How can a binder grip a surface that mixes charged and polar side chains with scattered nonpolar patches? This site on a bacterial DUF5675 domain-containing protein spreads them across strands and loops, and any polar group that loses its water on being covered needs a new partner.

The target sequence is: MNCNLQRFAYGPDATLGRLRVRDSVFYTVERPWLGNRPFESCIPEGVYSCNPYNSPRFSNVWELQEVPGRSKILIHTANYSADVQGCIGIGSNLAPGGWWVTQSRRAMQQLRELLPPEFDLTITHYVPEYP

The starting binder is a nanobody (VHH): EVQLVESGGGVVQPGRSLRLSCAASGFTVSSYLMHWVRQAPGKGLEWIGNIDESGYTFYNPSLKSLVTISRDDSTNTLYLQMNSLRAEDTAIYYCARVGVLPGRGRRLHYSWGKGTLVTVSS

The two are predicted to dock like this:
Amino acid sequence: MNCNLQRFAYGPDATLGRLRVRDSVFYTVERPWLGNRPFESCIPEGVYSCNPYNSPRFSNVWELQEVPGRSKILIHTANYSADVQGCIGIGSNLAPGGWWVTQSRRAMQQLRELLPPEFDLTITHYVPEYP
Amino acid sequence: EVQLVESGGGVVQPGRSLRLSCAASGFTVSSYLMHWVRQAPGKGLEWIGNIDESGYTFYNPSLKSLVTISRDDSTNTLYLQMNSLRAEDTAIYYCARVGVLPGRGRRLHYSWGKGTLVTVSS
């Protein structure tokens, strides 16, 4: 199963995206793009395998595999870019006029019901690079 | 191998509608995320919208009420319907496929058509 995360807004403090899973649309918050710098940047565009991940802090989340120069890039609950250090925060909606997502717990619960244990995630932006 | 050929452009009057086609060969259109993008004279690229593998569409908010993206799997063709055309819609219109480079850490690779010119003029 492949899911598409389309980043559509790049700000100095956050990156916003849309994630479609079956009939459902979710919104994402990430760090700004800062050249893939660990802890500070969102990750590069690409296709990533996502596997189940559990730790004392995060239960029943997903870890992106083979991210260039990065480790422990997760999809997890977070409303704000400041709450992730390169991970992908999930919400049900965008905050009106803001650079964050809302209802992250609800969004993650819905994702656990919709997604298989393992899936592929395609990360793009909505303005494709011109040849 | 992979080819995208846009067609249906030309000169149209303001207020009219136009449907562009993107004929795909070398791949199945419904297996990939597909974009429509345009470039007006002297401007940068403007994203119009896309259609994903499941047939769901997203649009540029500024164009959402004016455009519709669809595909016909039997003819392997992507469409862009444009309504209520304005002079500012004059542009070269491109379709693009989002793929993955083989053997390179699953990096994205965009395949582009050559574009079709739409001129909106009295």

All structures and binding outcomes here come from computational prediction, and none has been measured. Residues are numbered sequentially along each chain, not by an antibody scheme. Each variant changes the binder and is compared with the parent, the best design so far.

What does H109→P do in CDR3, the binder's third binding loop?

The variant is predicted to bind more weakly. H109 has no lasting contact with the target, yet with proline the binder cannot be placed with confidence. Lost contacts do not explain this, though proline may restrict the backbone in a way that disturbs its neighbours.

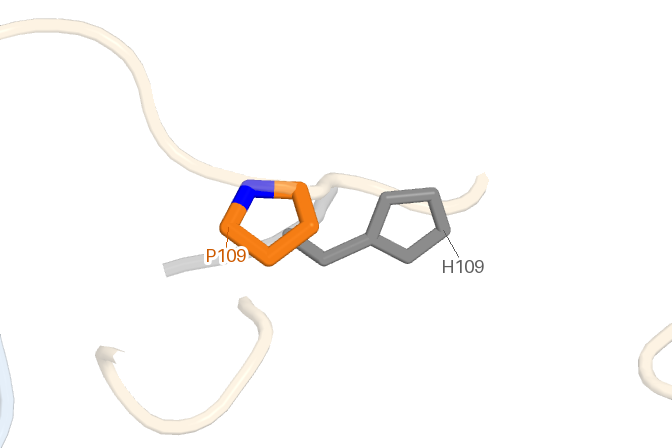
H109→P is laid onto the parent's pose, with the old side chain gray and the new one orange; target residues, blue in other close-ups, are too distant to be drawn. Dashes in these pictures mark polar contacts in a single prediction; the text goes by what most predictions agree on, which may be fewer bonds.

How does F58→Q fare in CDR2?

It is predicted to bind more weakly than the parent. F58 rests against target R18, R20 and V25, whereas the glutamine variant has no reliable pose. A flat ring probably suits the arginine stems and valine better than a flexible, polar amide does.

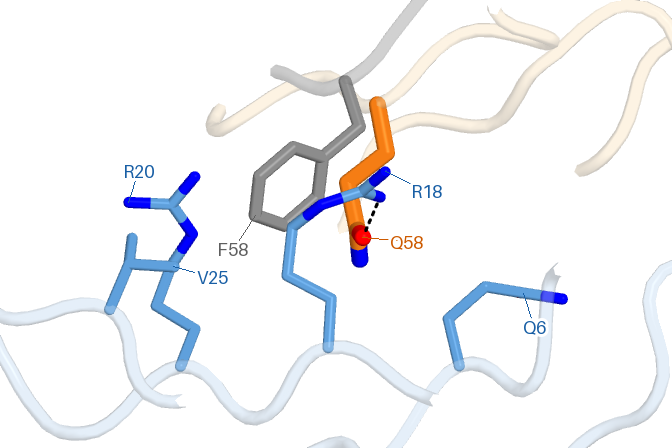
F58→Q is shown with target Q6, R18, R20 and V25.

What follows from L108→N in CDR3?

This variant, too, is expected to bind more weakly. Leucine sits against target E45, G46 and T124, and asparagine leaves the complex uncertain. The two are similar in size, which suggests that leucine's nonpolar surface is what matters.

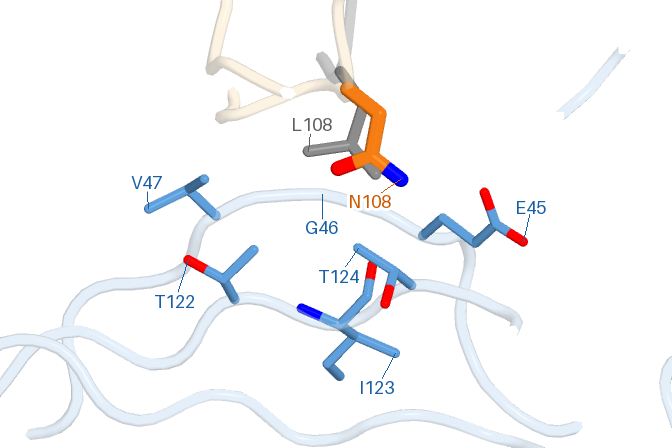
L108→N is overlaid on the parent's pose near target E45, G46, V47 and T124.

What about E53→S in CDR2?

With serine, the binder is predicted to bind more weakly. E53 hydrogen-bonds to target N2 and N4, and no convincing pose emerges without it. Serine may be too short to reach those amides.

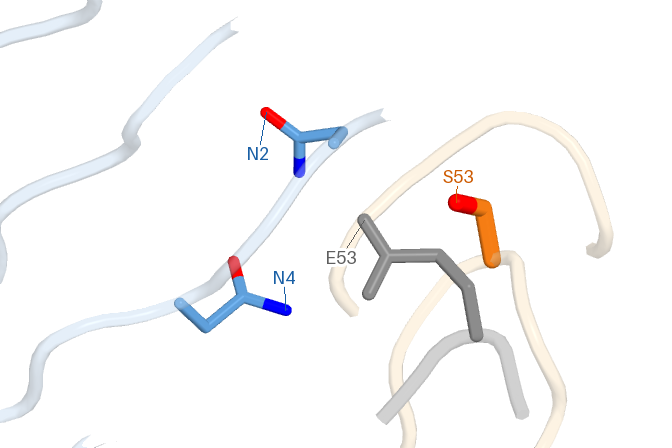
E53→S appears beside target N2 and N4.

How does the binder respond to V98→N in CDR3?

It is predicted to bind more weakly. V98 only grazes target T124, so direct contact hardly explains why the variant's placement becomes uncertain. Valine may instead support the base of the loop.

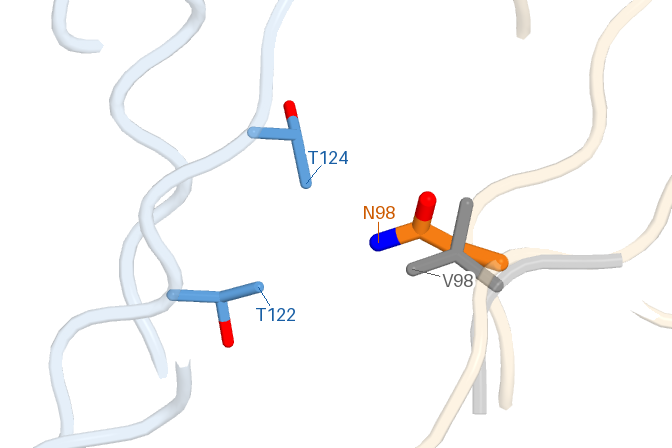
V98→N is laid onto the parent's pose beside target T122 and T124.

What is the effect of D52→N in CDR2?

The amide version is modelled as binding more weakly. D52 forms a salt bridge with target R20, while asparagine yields no dependable complex. Because it keeps roughly the same shape, the missing negative charge is the likely cause.

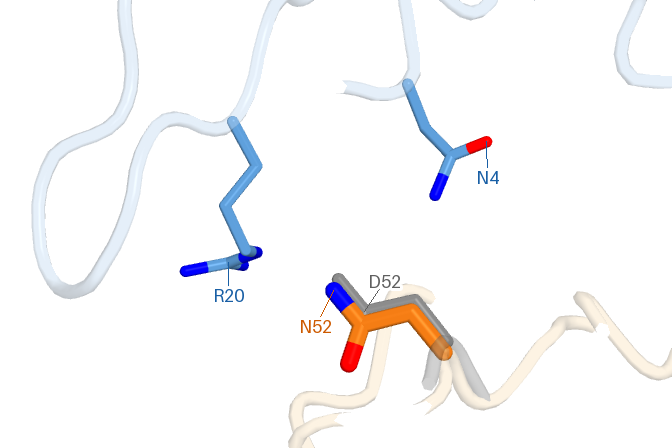
D52→N is overlaid on the parent's pose with target N4 and R20.

Where does Y110→L in CDR3 rank?

It is predicted to bind more weakly, so the starting design remains the parent. Y110 lies against target P128, and the leucine variant cannot be positioned reliably. Aromatic faces pair well with proline rings, an interaction that leucine probably cannot match.

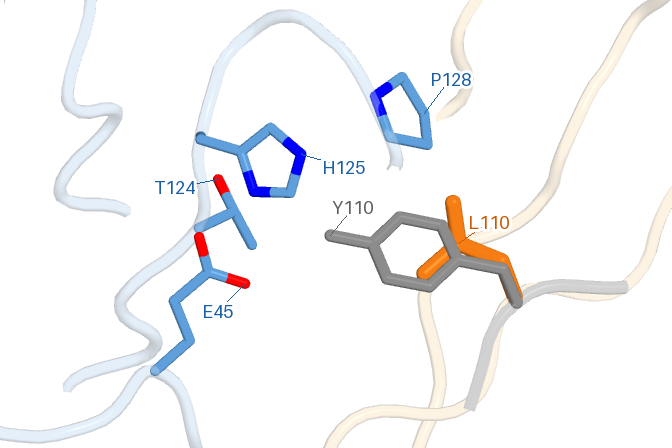
Y110→L is shown with target E45, T124, H125 and P128.

What happens with G105→P in CDR3?

The variant is predicted to bind far more tightly and becomes the parent. Glycine makes no consistent contact, but proline settles against target P68. On either side, binder R104 gains a salt bridge to target E66 and binder R106 a hydrogen bond to target S49. Binder F58 also shifts, leaving target R20 and V25 for Q6. Proline plausibly adds nonpolar contact while holding a flexible loop in a shape that presents both arginines.

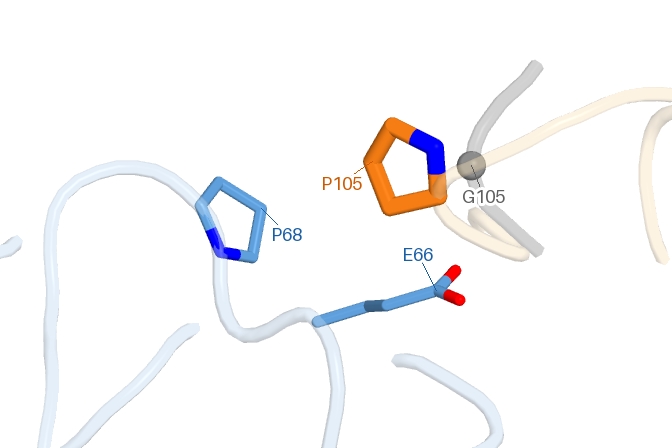
G105→P appears with target E66 and P68.

With P105 carried forward, what does Y56→L do in CDR2?

It is predicted to bind more weakly than the new parent. Y56 leans on target R20 and hydrogen-bonds to target D23. Leucine keeps the arginine contact but has no hydroxyl for the hydrogen bond, which probably accounts for the loss.

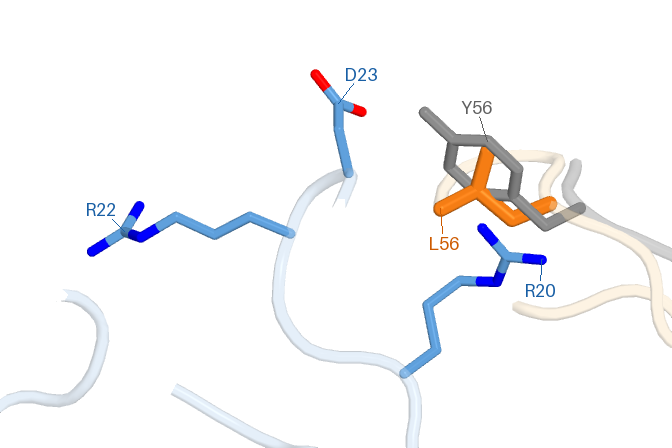
Y56→L is shown with target R20, R22 and D23.

And Y56→I?

This variant is expected to bind far more weakly. Isoleucine likewise touches target R20 and gives up the bond to D23. The contacts do not explain why it fares worse than leucine.

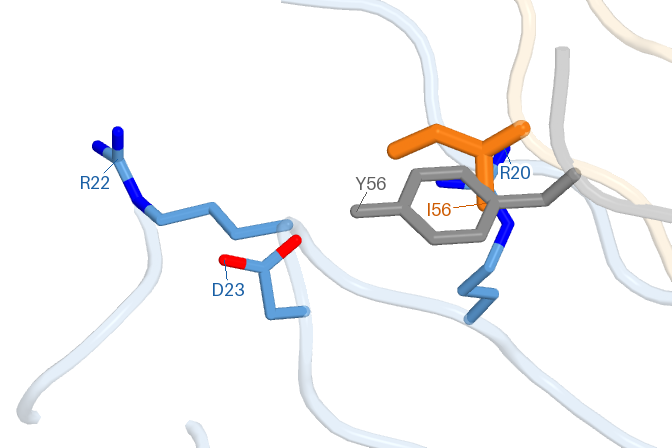
Y56→I is shown beside target R20, R22 and D23.

How does R104→I in CDR3 compare with the parent?

The prediction is that it binds more weakly. Isoleucine still touches target E66 but cannot form the salt bridge. Elsewhere, binder V100 picks up target V47 while binder L108 loses target E45. The lost charge pair seems the simplest explanation, although those shifts may contribute.

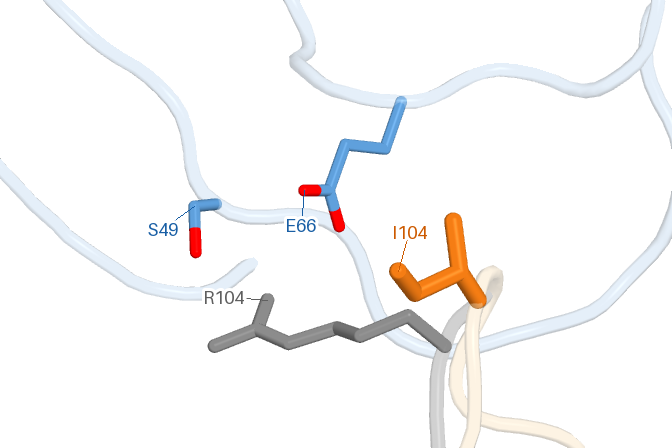
R104→I appears with target S49 and E66.

What comes of L33→K in CDR1?

With lysine, the nanobody is predicted to bind far more weakly. L33 only brushes target N4 and T124, yet the variant has no trustworthy pose. A charge here may be partly buried without an acidic partner.

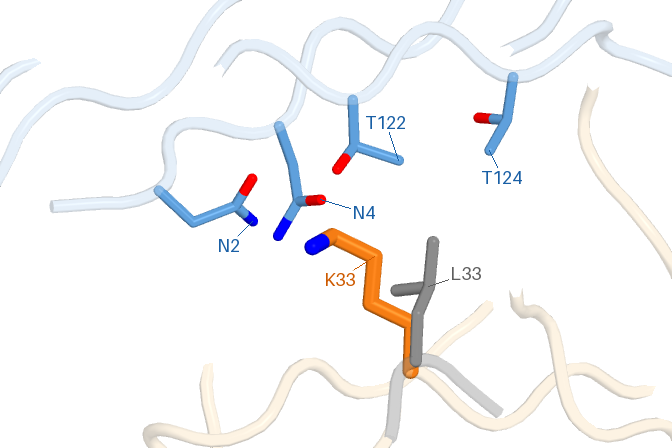
L33→K is laid onto the parent's pose near target N2, N4, T122 and T124.

What does D52→T do in CDR2?

It is modelled as binding far more weakly. The parent's salt bridge to target R20 is no longer possible, and the binder's placement is uncertain. As with asparagine, a neutral polar group appears to be a poor substitute for the carboxylate.

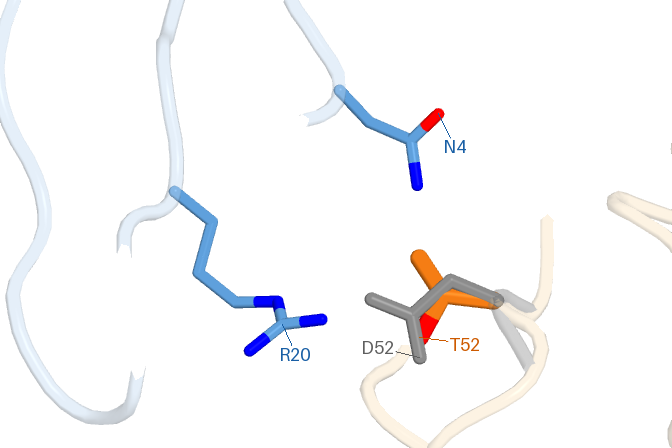
D52→T is overlaid on the parent's pose beside target N4 and R20.

How does Y56→V fare in the same loop?

The valine variant is predicted to bind more weakly. It retains contact with target R20 and lacks the hydrogen bond to D23, just as leucine and isoleucine do. Valine branches near the backbone like isoleucine, so branching alone cannot explain isoleucine's larger penalty.

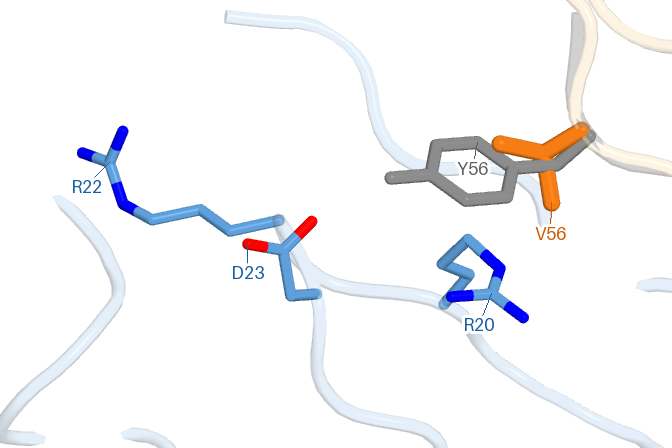
Y56→V is shown with target R20, R22 and D23.

What about R104→N in CDR3?

This one is expected to bind far more weakly. Arginine pairs with target E66, whereas asparagine gives no well-defined complex. Both replacements at this position remove the charge, but isoleucine's remaining nonpolar contact may soften the loss in a way that asparagine cannot.

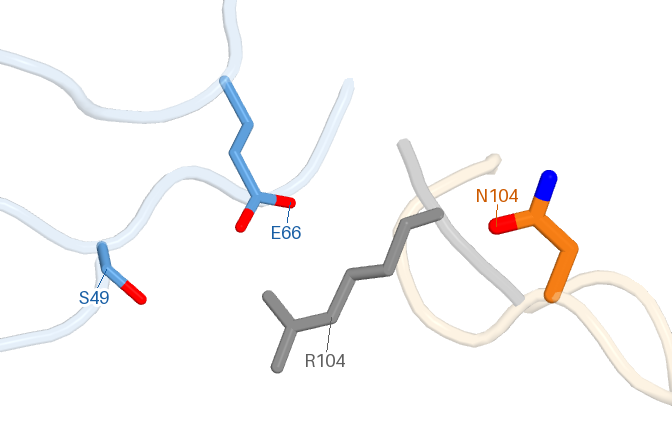
R104→N appears beside target S49 and E66.

What is the result of D52→Y in CDR2?

The variant is predicted to bind far more weakly. Tyrosine cannot reproduce the salt bridge to target R20, and no credible pose is found. Its bulk may add crowding, but loss of charge is common to all three replacements.

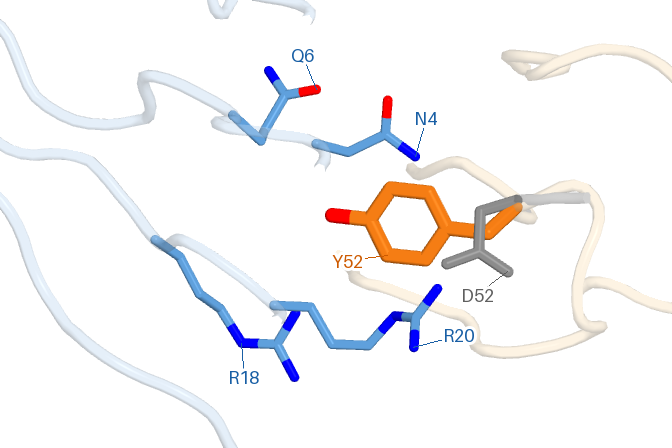
D52→Y is laid onto the parent's pose with target N4, Q6, R18 and R20.

How does L108→I in CDR3 compare?

Predicted binding is about the same, and the parent keeps leucine. Isoleucine covers the same target residues, E45, G46 and T124, while binder V100 gains target V47 and binder F58 loses target Q6. Set beside the asparagine result, this suggests that nonpolar character matters more here than exact branching.

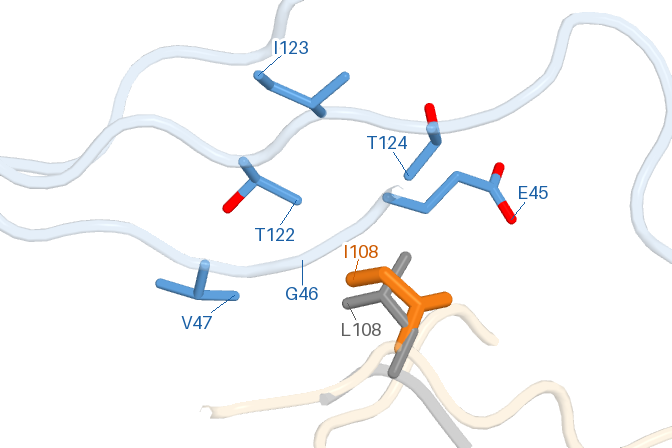
L108→I is shown with target E45, G46, V47 and T124.

What happens with L33→I in CDR1?

It is predicted to bind more tightly and becomes the parent. Where leucine only skims target N4 and T124, isoleucine fits against N4. Binder V100 also gains target V47, but that contact appears in variants that do not improve as well. A closer fit from an uncharged side chain is the likelier reason, consistent with the lysine result.

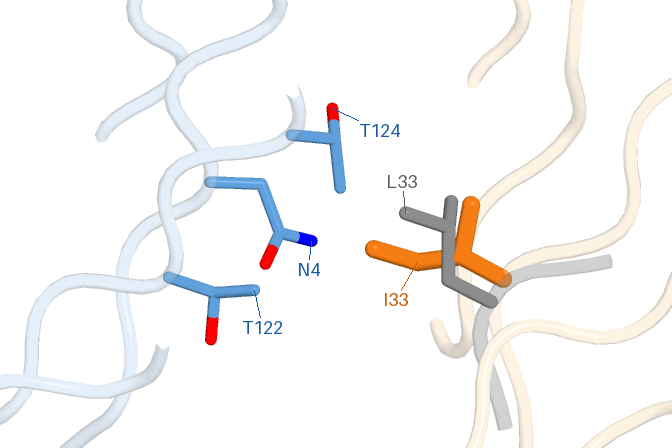
L33→I appears with target N4, T122 and T124.

Which design ranks best overall?

The design carrying L33→I + G105→P does. It is predicted to bind far more tightly than the start, with moderate confidence in the modelled interface.

Its sequence is: EVQLVESGGGVVQPGRSLRLSCAASGFTVSSYIMHWVRQAPGKGLEWIGNIDESGYTFYNPSLKSLVTISRDDSTNTLYLQMNSLRAEDTAIYYCARVGVLPGRPRRLHYSWGKGTLVTVSS

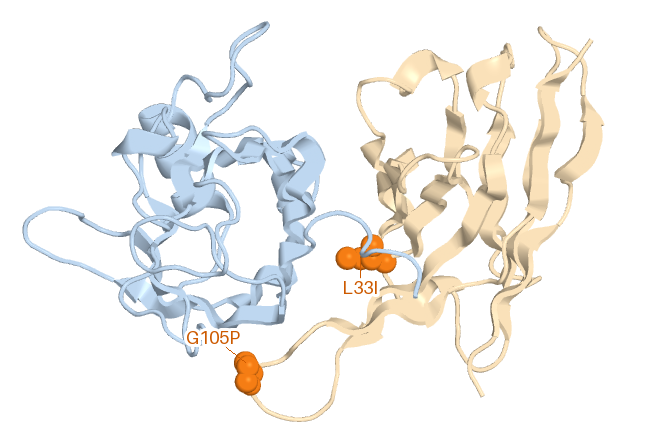
The whole final complex has the target in pale blue and the binder in pale orange, with the side chains from L33→I + G105→P as orange spheres.

What does this target want from a binder?

The predictions favor matched charges, with binder D52 facing target R20 and binder R104 facing target E66. They also favor side chains that reach polar partners: binder E53 for target N4, and binder Y56 for target D23. Around these, the binder does best with aromatic rings at 58 and 110, leucine or isoleucine at 108, isoleucine at 33, and proline at 105 against target P68. Binder framework residues L45, W47, Y94 and W112 add contacts with target F8, P128 and Y130, though no variant tests them.

The predictions disfavor neutralizing binder positions 52 or 104, shortening 53 to serine, and replacing the tyrosines at 56 or 110 with aliphatic side chains. They also argue against polar amides at 58, 98 or 108, lysine at 33, and proline at 109.